The target is an ASCH domain-containing protein from Bacteroidota.

Target sequence: MPKPLLHLNLKRKWFDMIRSGEKKEEYREIKPYWNRIFGQANILINGRYYHPTDVIICFANGYRKDRPEMLFECTGMKVSKGLPEWGAEPGKQYYVFSLGEEIQLPEAVECEMDDLPF

Starting minibinder sequence: SIEKKYKEIFIMDLEFVLEILDMADEETIEDVLRKKEKMKKHVEEYVEKGKPKNKKKVLELFEDIKKAKNLEELKKAFEKLLKEVQ

The predicted pose of the binder on its target:
């Protein structure tokens, strides 16, 4: 079975830093929306829970249909502080995703992130 | 219940927009500003099927979303509506 995709949107700065290999973590705030998806130390995708190392993260910059996208291994998820140089507020706890290698797929992948709810 | 289901759906939509606004580049913010009036059907669905106690307040708060002209105003308007629905 192919690994499911976890879709995460990024501002251009963080997208570029992850693509270059400079930024090795991504952060989500501990808020009700993310707690539903990540709050049981697993990742909820399409009604099923997956271990963090069993998903591929699909990063996108923006919500347009032609937005740039890239795929990365997820090597883990934990609750901890992040690095301010990578977008975390000092002292603040996050869901922290550790990133592995970029995944290159041989075919065009049309990654449909959830559009705006309107 | 059906009412609770539609309330939860609407809450999740509002929370998602707020997360988008926290993470968005200027292009995405402009897209939200252009498209926010399309939320009318989502608000009407919530009002019809979620049956909020204060329908008038929900509609008034949606008018504030429609009037918002920038990120700060968008965030405030969505936050107020979320608080009312919760």
């Amino acid at each position: 079975m192919p690994k499911p995709l976890l879709h995460l949107n990024l501002k251009r700065k963080w997208f570029d830093m992850i693509r270059s290999g400079e930024k090795k973590e991504e952060y989500r705030e501990i808020k009700p929306y993310w707690n539903r998806i990540f709050g049981q130390a697993n990742i909820l995708i399409n009604g099923r829970y997956y271990h963090p190392t069993d998903v591929i993260i699909c990063f996108a910059n923006g919500y347009r249909k032609d937005r740039p996208e890239m795929l990365f291994e997820c090597t883990g998820m934990k609750v901890s502080k992040g690095l301010p140089e990578w977008g975390a507020e000092p002292g603040k706890q996050y869901y922290v995703f550790s990133l592995g290698e970029e995944i290159q797929l041989p075919e065009a992948v049309e990654c449909e992130m959830d559009d705006l709810p309107f | 219940s059906i009412e609770k289901k539609y309330k939860e759906i609407f809450i999740m939509d509002l929370e998602f927009v707020l997360e988008i606004l926290d993470m968005a580049d200027e292009e995405t913010i402009e897209d939200v500003l252009r498209k926010k009036e399309k939320m009318k059907k989502h608000v009407e669905e919530y009002v019809e099927k979620g049956k909020p106690k204060n329908k008038k307040k929900v509609l008034e708060l949606f008018e504030d979303i429609k009037k918002a002209k920038n990120l700060e105003e968008l965030k405030k308007a969505f936050e107020k509506l979320l608080k009312e629905v919760q």

All structures and binding effects here are computed rather than measured, and may be mistaken.

D13Y/V32I/K38L leaves computed binding about the same. In the binder's first helix, Tyr13 keeps the aspartate's contact with target Pro117 and adds a hydrogen bond to its backbone. In the second helix, Ile32 reaches target Phe118 as well as Leu116, and Leu38 rests on Phe118 as the lysine did. Losses elsewhere may offset these gains, and the starting design stays.

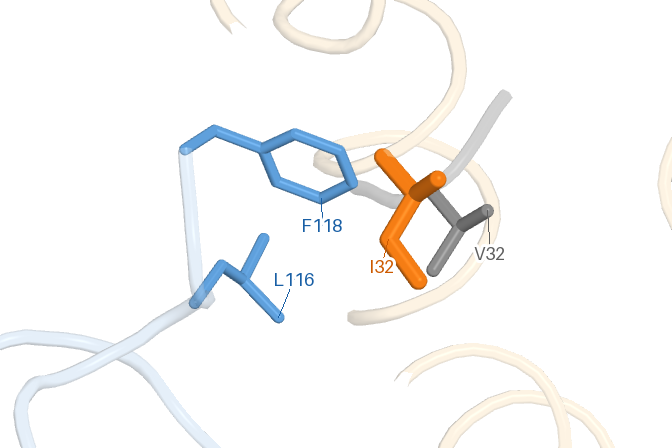
V32I beside target Leu116 and Phe118, with the old side chain gray, the new one orange and target residues blue. These views use one predicted model apiece and draw its polar contacts as dashes; the discussion ignores those that don't recur across predictions.

A24Q is predicted to improve binding. Ala24, in the loop between these helices, only grazes target Lys11. The longer glutamine hydrogen-bonds to target Asn9 and lies against Tyr63, probably helping to anchor the loop. This becomes the best design so far.

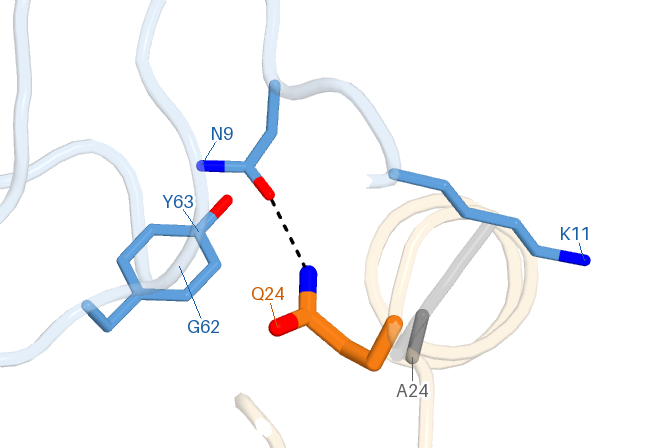
A24Q with target Asn9, Lys11, Gly62 and Tyr63.

With Q24F, the modelled interface deteriorates sharply, and the binder has no reliable placement. Phenylalanine cannot make the hydrogen bond to target Asn9, and its rigid ring may not fit where a flexible amide does. Gln24 stays.

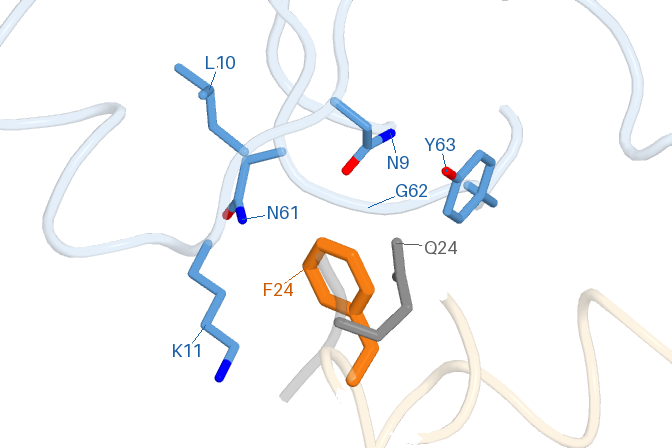
Q24F among target Asn9, Leu10, Lys11, Asn61, Gly62 and Tyr63.

The K38L mutant is expected to be a much weaker binder, with no dependable pose. Lys38 lies against target Phe118, seemingly a good neighbor for leucine. The same edit was tolerated in the first mutant, so its effect appears to depend on the surrounding sequence, in a way the contacts do not explain.

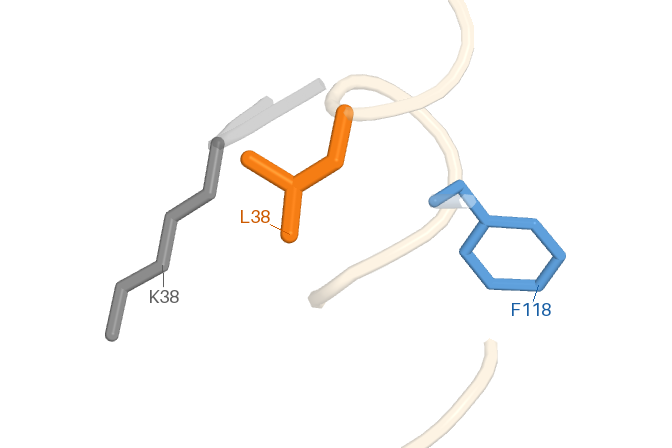
K38L next to target Phe118.

Computed binding goes down with D22T. Asp22, in the first helix, forms a salt bridge with target Lys31, whereas the neutral threonine only brushes target Lys11. Losing the charge pair is the likely cost, and the aspartate is kept.

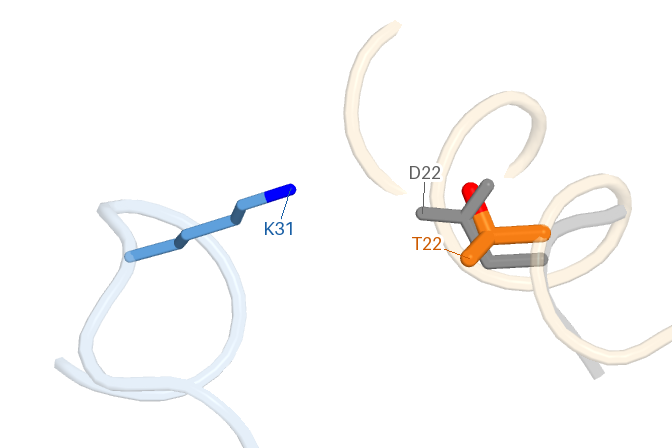
D22T and target Lys31.

D31S/K35A is predicted to bind far worse, and its position on the target becomes uncertain. In the second helix, Asp31 sits against target Tyr63 and Arg64, while Lys35 hydrogen-bonds to the Tyr63 backbone and touches Phe118. The shorter replacements may fall short of these partners, though neither can be blamed individually.

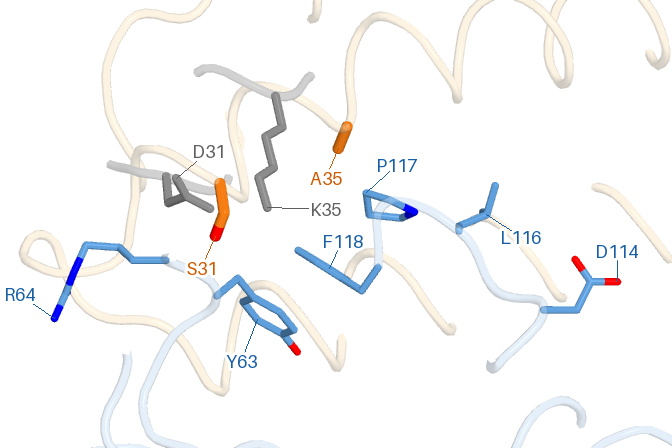
D31S/K35A with target Tyr63, Arg64, Asp114, Leu116, Pro117 and Phe118.

I20R is predicted to impair binding severely, leaving no convincing complex. Ile20, in the first helix, nestles against target Tyr63 and Leu116. A long, charged arginine is probably hard to accommodate between these hydrophobic side chains, and isoleucine remains.

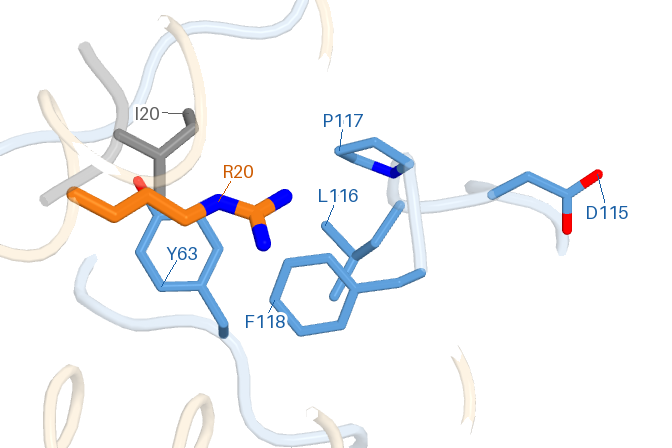
I20R near target Tyr63, Asp115, Leu116, Pro117 and Phe118.

For E15R/V32P/M39L, computed binding drops steeply and no pose is trustworthy. Glu15, in the first helix, touches target Tyr33 and pairs with Arg36, which an arginine would repel. Proline could distort the second helix where Val32 skims target Tyr63, and Leu39 replaces a methionine that contacts target Phe118. Any of these could contribute.

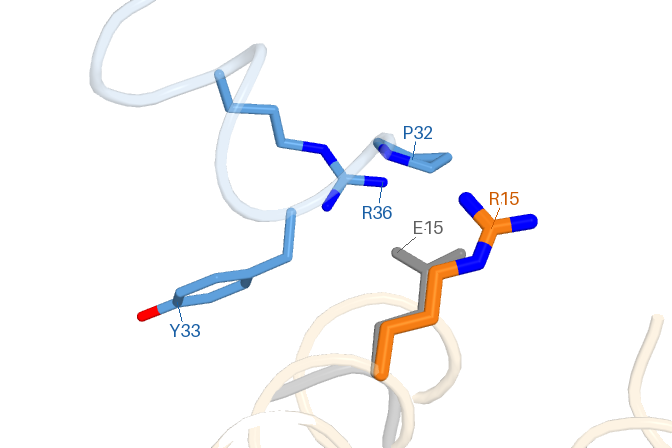
E15R, overlaid on the earlier design's pose, with target Pro32, Tyr33 and Arg36.

D13M/M23N/K35M is expected to be a stronger binder. Met13 contacts target Phe118 where the aspartate met Pro117. Met35 gives up the lysine's contacts with target Tyr63 and Phe118 for Leu116, while binder Asp31 picks up a hydrogen bond to the Tyr63 backbone. Asn23 sits more lightly on target Asn9 and Arg28 than the methionine did. Swapping charges for methionines plausibly suits the target's hydrophobic tail, but the credit is shared, and all three edits are carried forward.

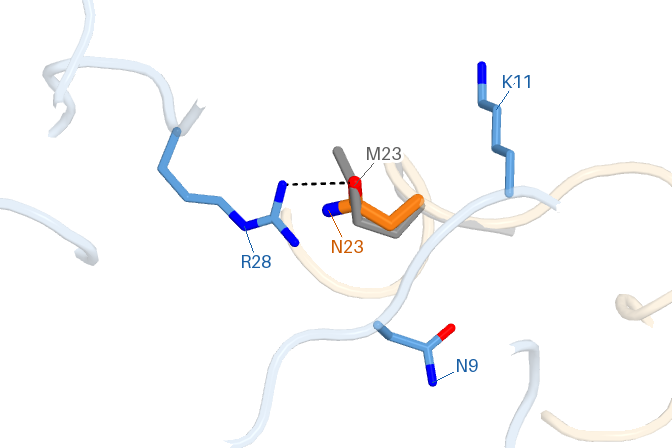
M23N beside target Asn9, Lys11 and Arg28.

The modelled interface deteriorates greatly with E15D/D31N, which cannot be placed with any certainty. Glu15 forms a salt bridge with target Arg36, and the shorter aspartate may not reach it. Asp31 hydrogen-bonds to the backbone of target Tyr63 and Arg64 and pairs with the Arg64 charge, which neutral asparagine cannot do. Both salt bridges are at risk together, so this mutant cannot separate them.

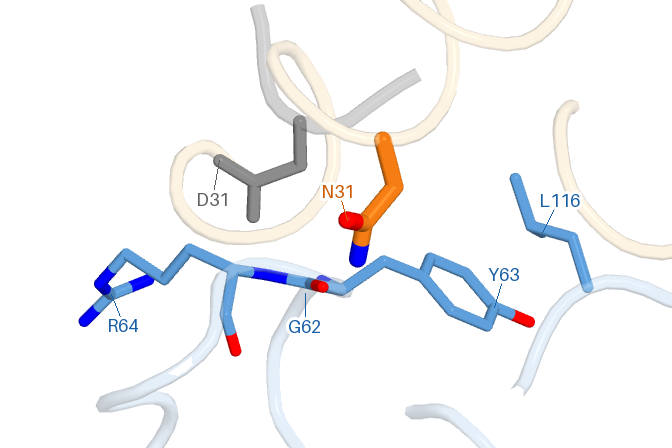
D31N, superimposed on the earlier design's pose, with target Gly62, Tyr63, Arg64 and Leu116.

F16K is predicted to bind better. Phe16, in the first helix, lies against target Tyr33, Pro117 and Phe118. Lysine loses Phe118 but keeps the other contacts and adds a hydrogen bond to the Pro117 backbone. The site seems to welcome a hydrocarbon stem with a polar tip, and Lys16 joins the best design so far.

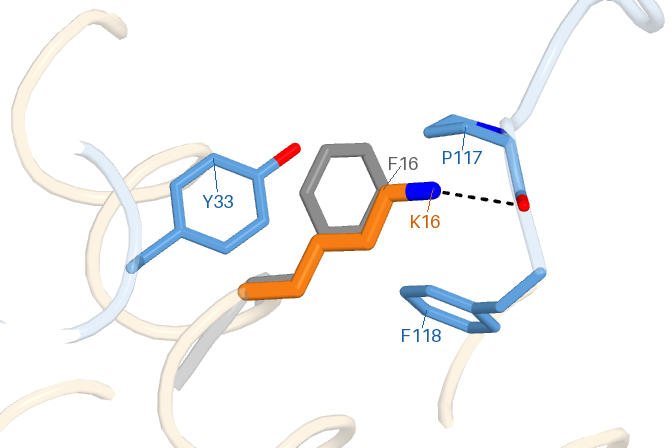
F16K with target Tyr33, Pro117 and Phe118.

V43A is expected to be a weaker binder. Neither residue at this second-helix position makes a lasting contact with the target, yet binder Glu15, Ile20 and Asn23 lose contacts with target Pro32, Pro117 and Arg28, respectively. Valine may support the binder's own packing, and it is retained.

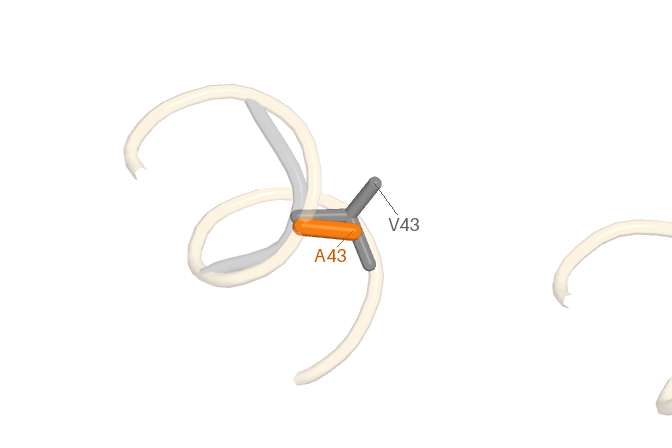
V43A, with no target residue near enough to draw.

E27V is predicted to impair binding greatly. Glu27, in the binder's loop, only grazes target Arg12, and valine has no consistent partner. Elsewhere, binder Asn23 loses its hydrogen bond to target Arg28, and Glu15 trades target Pro32 for Tyr33. A change in loop shape or charge might be responsible, but the contacts hardly explain so large an effect.

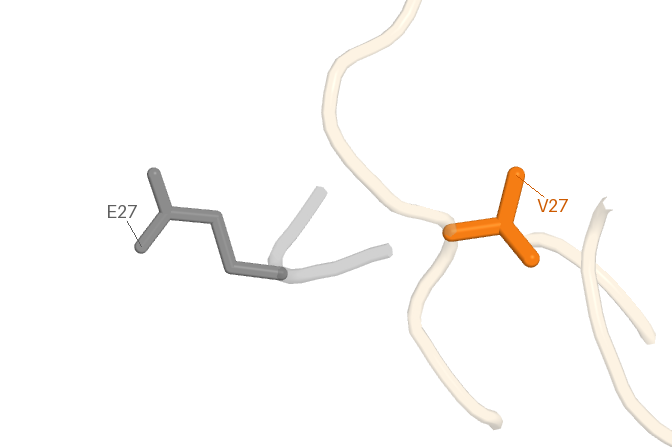
E27V, with the old binder laid onto the new pose and no target residue close enough to show.

Computed binding falls a long way with E15L/D25P. Leu15 touches target Tyr33 and Arg36 but cannot keep the glutamate's salt bridge. In the loop, Pro25 meets target Leu10, Lys11 and Tyr63 but forfeits the aspartate's hydrogen bond to the Arg12 backbone. The binder shifts, and its Lys16 and Ile20 leave target Pro117. The new nonpolar contacts apparently do not make up for the lost polar ones.

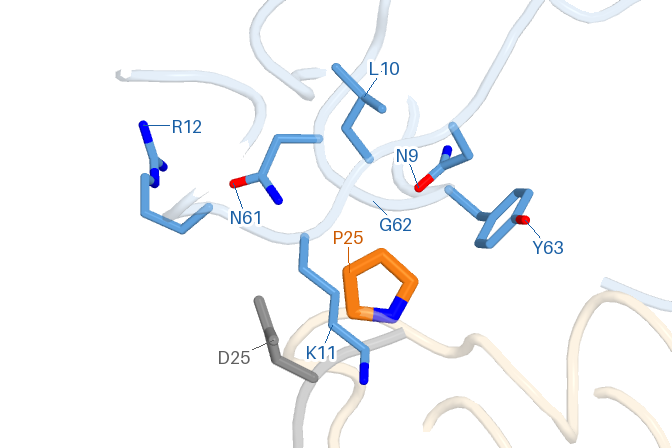
D25P among target Asn9, Leu10, Lys11, Arg12, Asn61, Gly62 and Tyr63.

E15D on its own is predicted to bind much worse. Glu15 rests on target Pro32 and pairs with Arg36, whereas aspartate merely brushes Tyr33. The charge is unchanged, so reach seems to matter too. This edit could be enough to explain the E15D/D31N result, leaving the effect of Asn31 unknown.

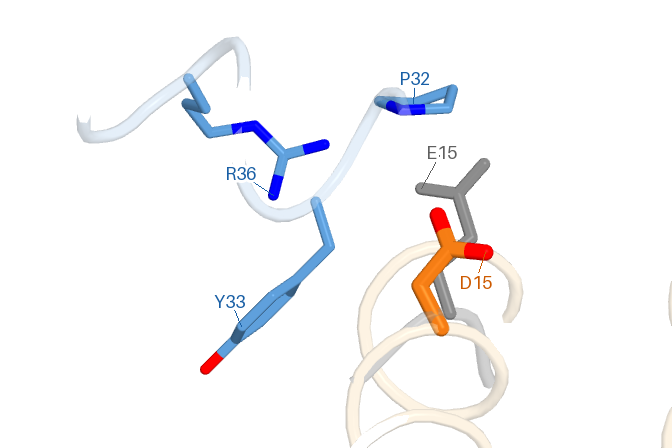
E15D with target Pro32, Tyr33 and Arg36.

With M12I/E19V, the modelled interface improves. Both edits are in the first helix, where Ile12 leans on target Arg36 as the methionine did. Val19 gives up the glutamate's salt bridge to target Lys31 and hydrogen bond to Trp34, but stays against Tyr33 and Trp34. A compact hydrophobic group may suit those rings, especially as binder Asp22 still pairs with Lys31. The edits are not tested separately, and both are kept.

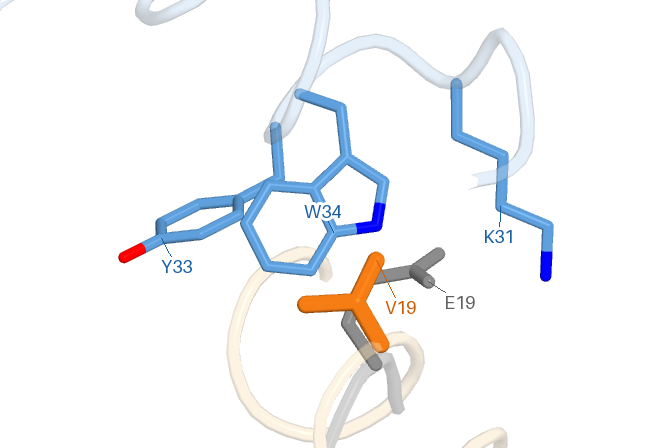
E19V beside target Lys31, Tyr33 and Trp34.

This last mutant is the best design overall. It carries M12I/D13M/F16K/E19V/M23N/A24Q/K35M and is predicted to bind far better than the starting design, with a confidently modelled interface.

Final sequence: SIEKKYKEIFIIMLEKVLVILDNQDEETIEDVLRMKEKMKKHVEEYVEKGKPKNKKKVLELFEDIKKAKNLEELKKAFEKLLKEVQ

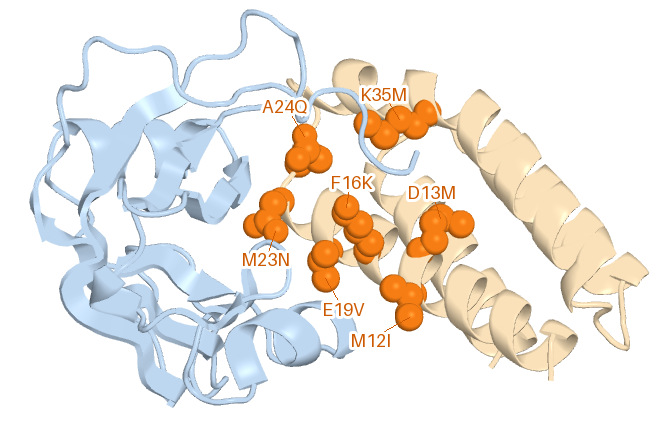
The whole final complex, with the target pale blue, the binder pale orange and side chains that differ from the start as orange spheres.

The predictions favor a binder that covers the target's aromatic and hydrophobic residues and surrounds them with well-placed polar contacts. On the binder, that means Val19 against target Tyr33 and Trp34, Ile20 against Tyr63 and Pro117, and Val17, Met35 and the stem of Lys38 along the Leu116–Phe118 tail. Lysine is preferred to phenylalanine at binder position 16, beside target Tyr33 and Pro117.

Among the polar contacts, the best support is for a full-length glutamate at binder position 15 facing target Arg36, an acid at 22 facing Lys31, and glutamine at 24 reaching Asn9. Binder Asp25 and Asp31 hydrogen-bond to the target backbone at Arg12 and Tyr63 and look worth keeping, although they are only ever changed alongside other residues. The predictions argue against shortening Glu15 or removing its charge, and against arginine at binder position 20, threonine at 22, phenylalanine at 24 or leucine alone at 38. They also favor keeping the binder's Glu27 and Val43, despite little or no direct contact with the target.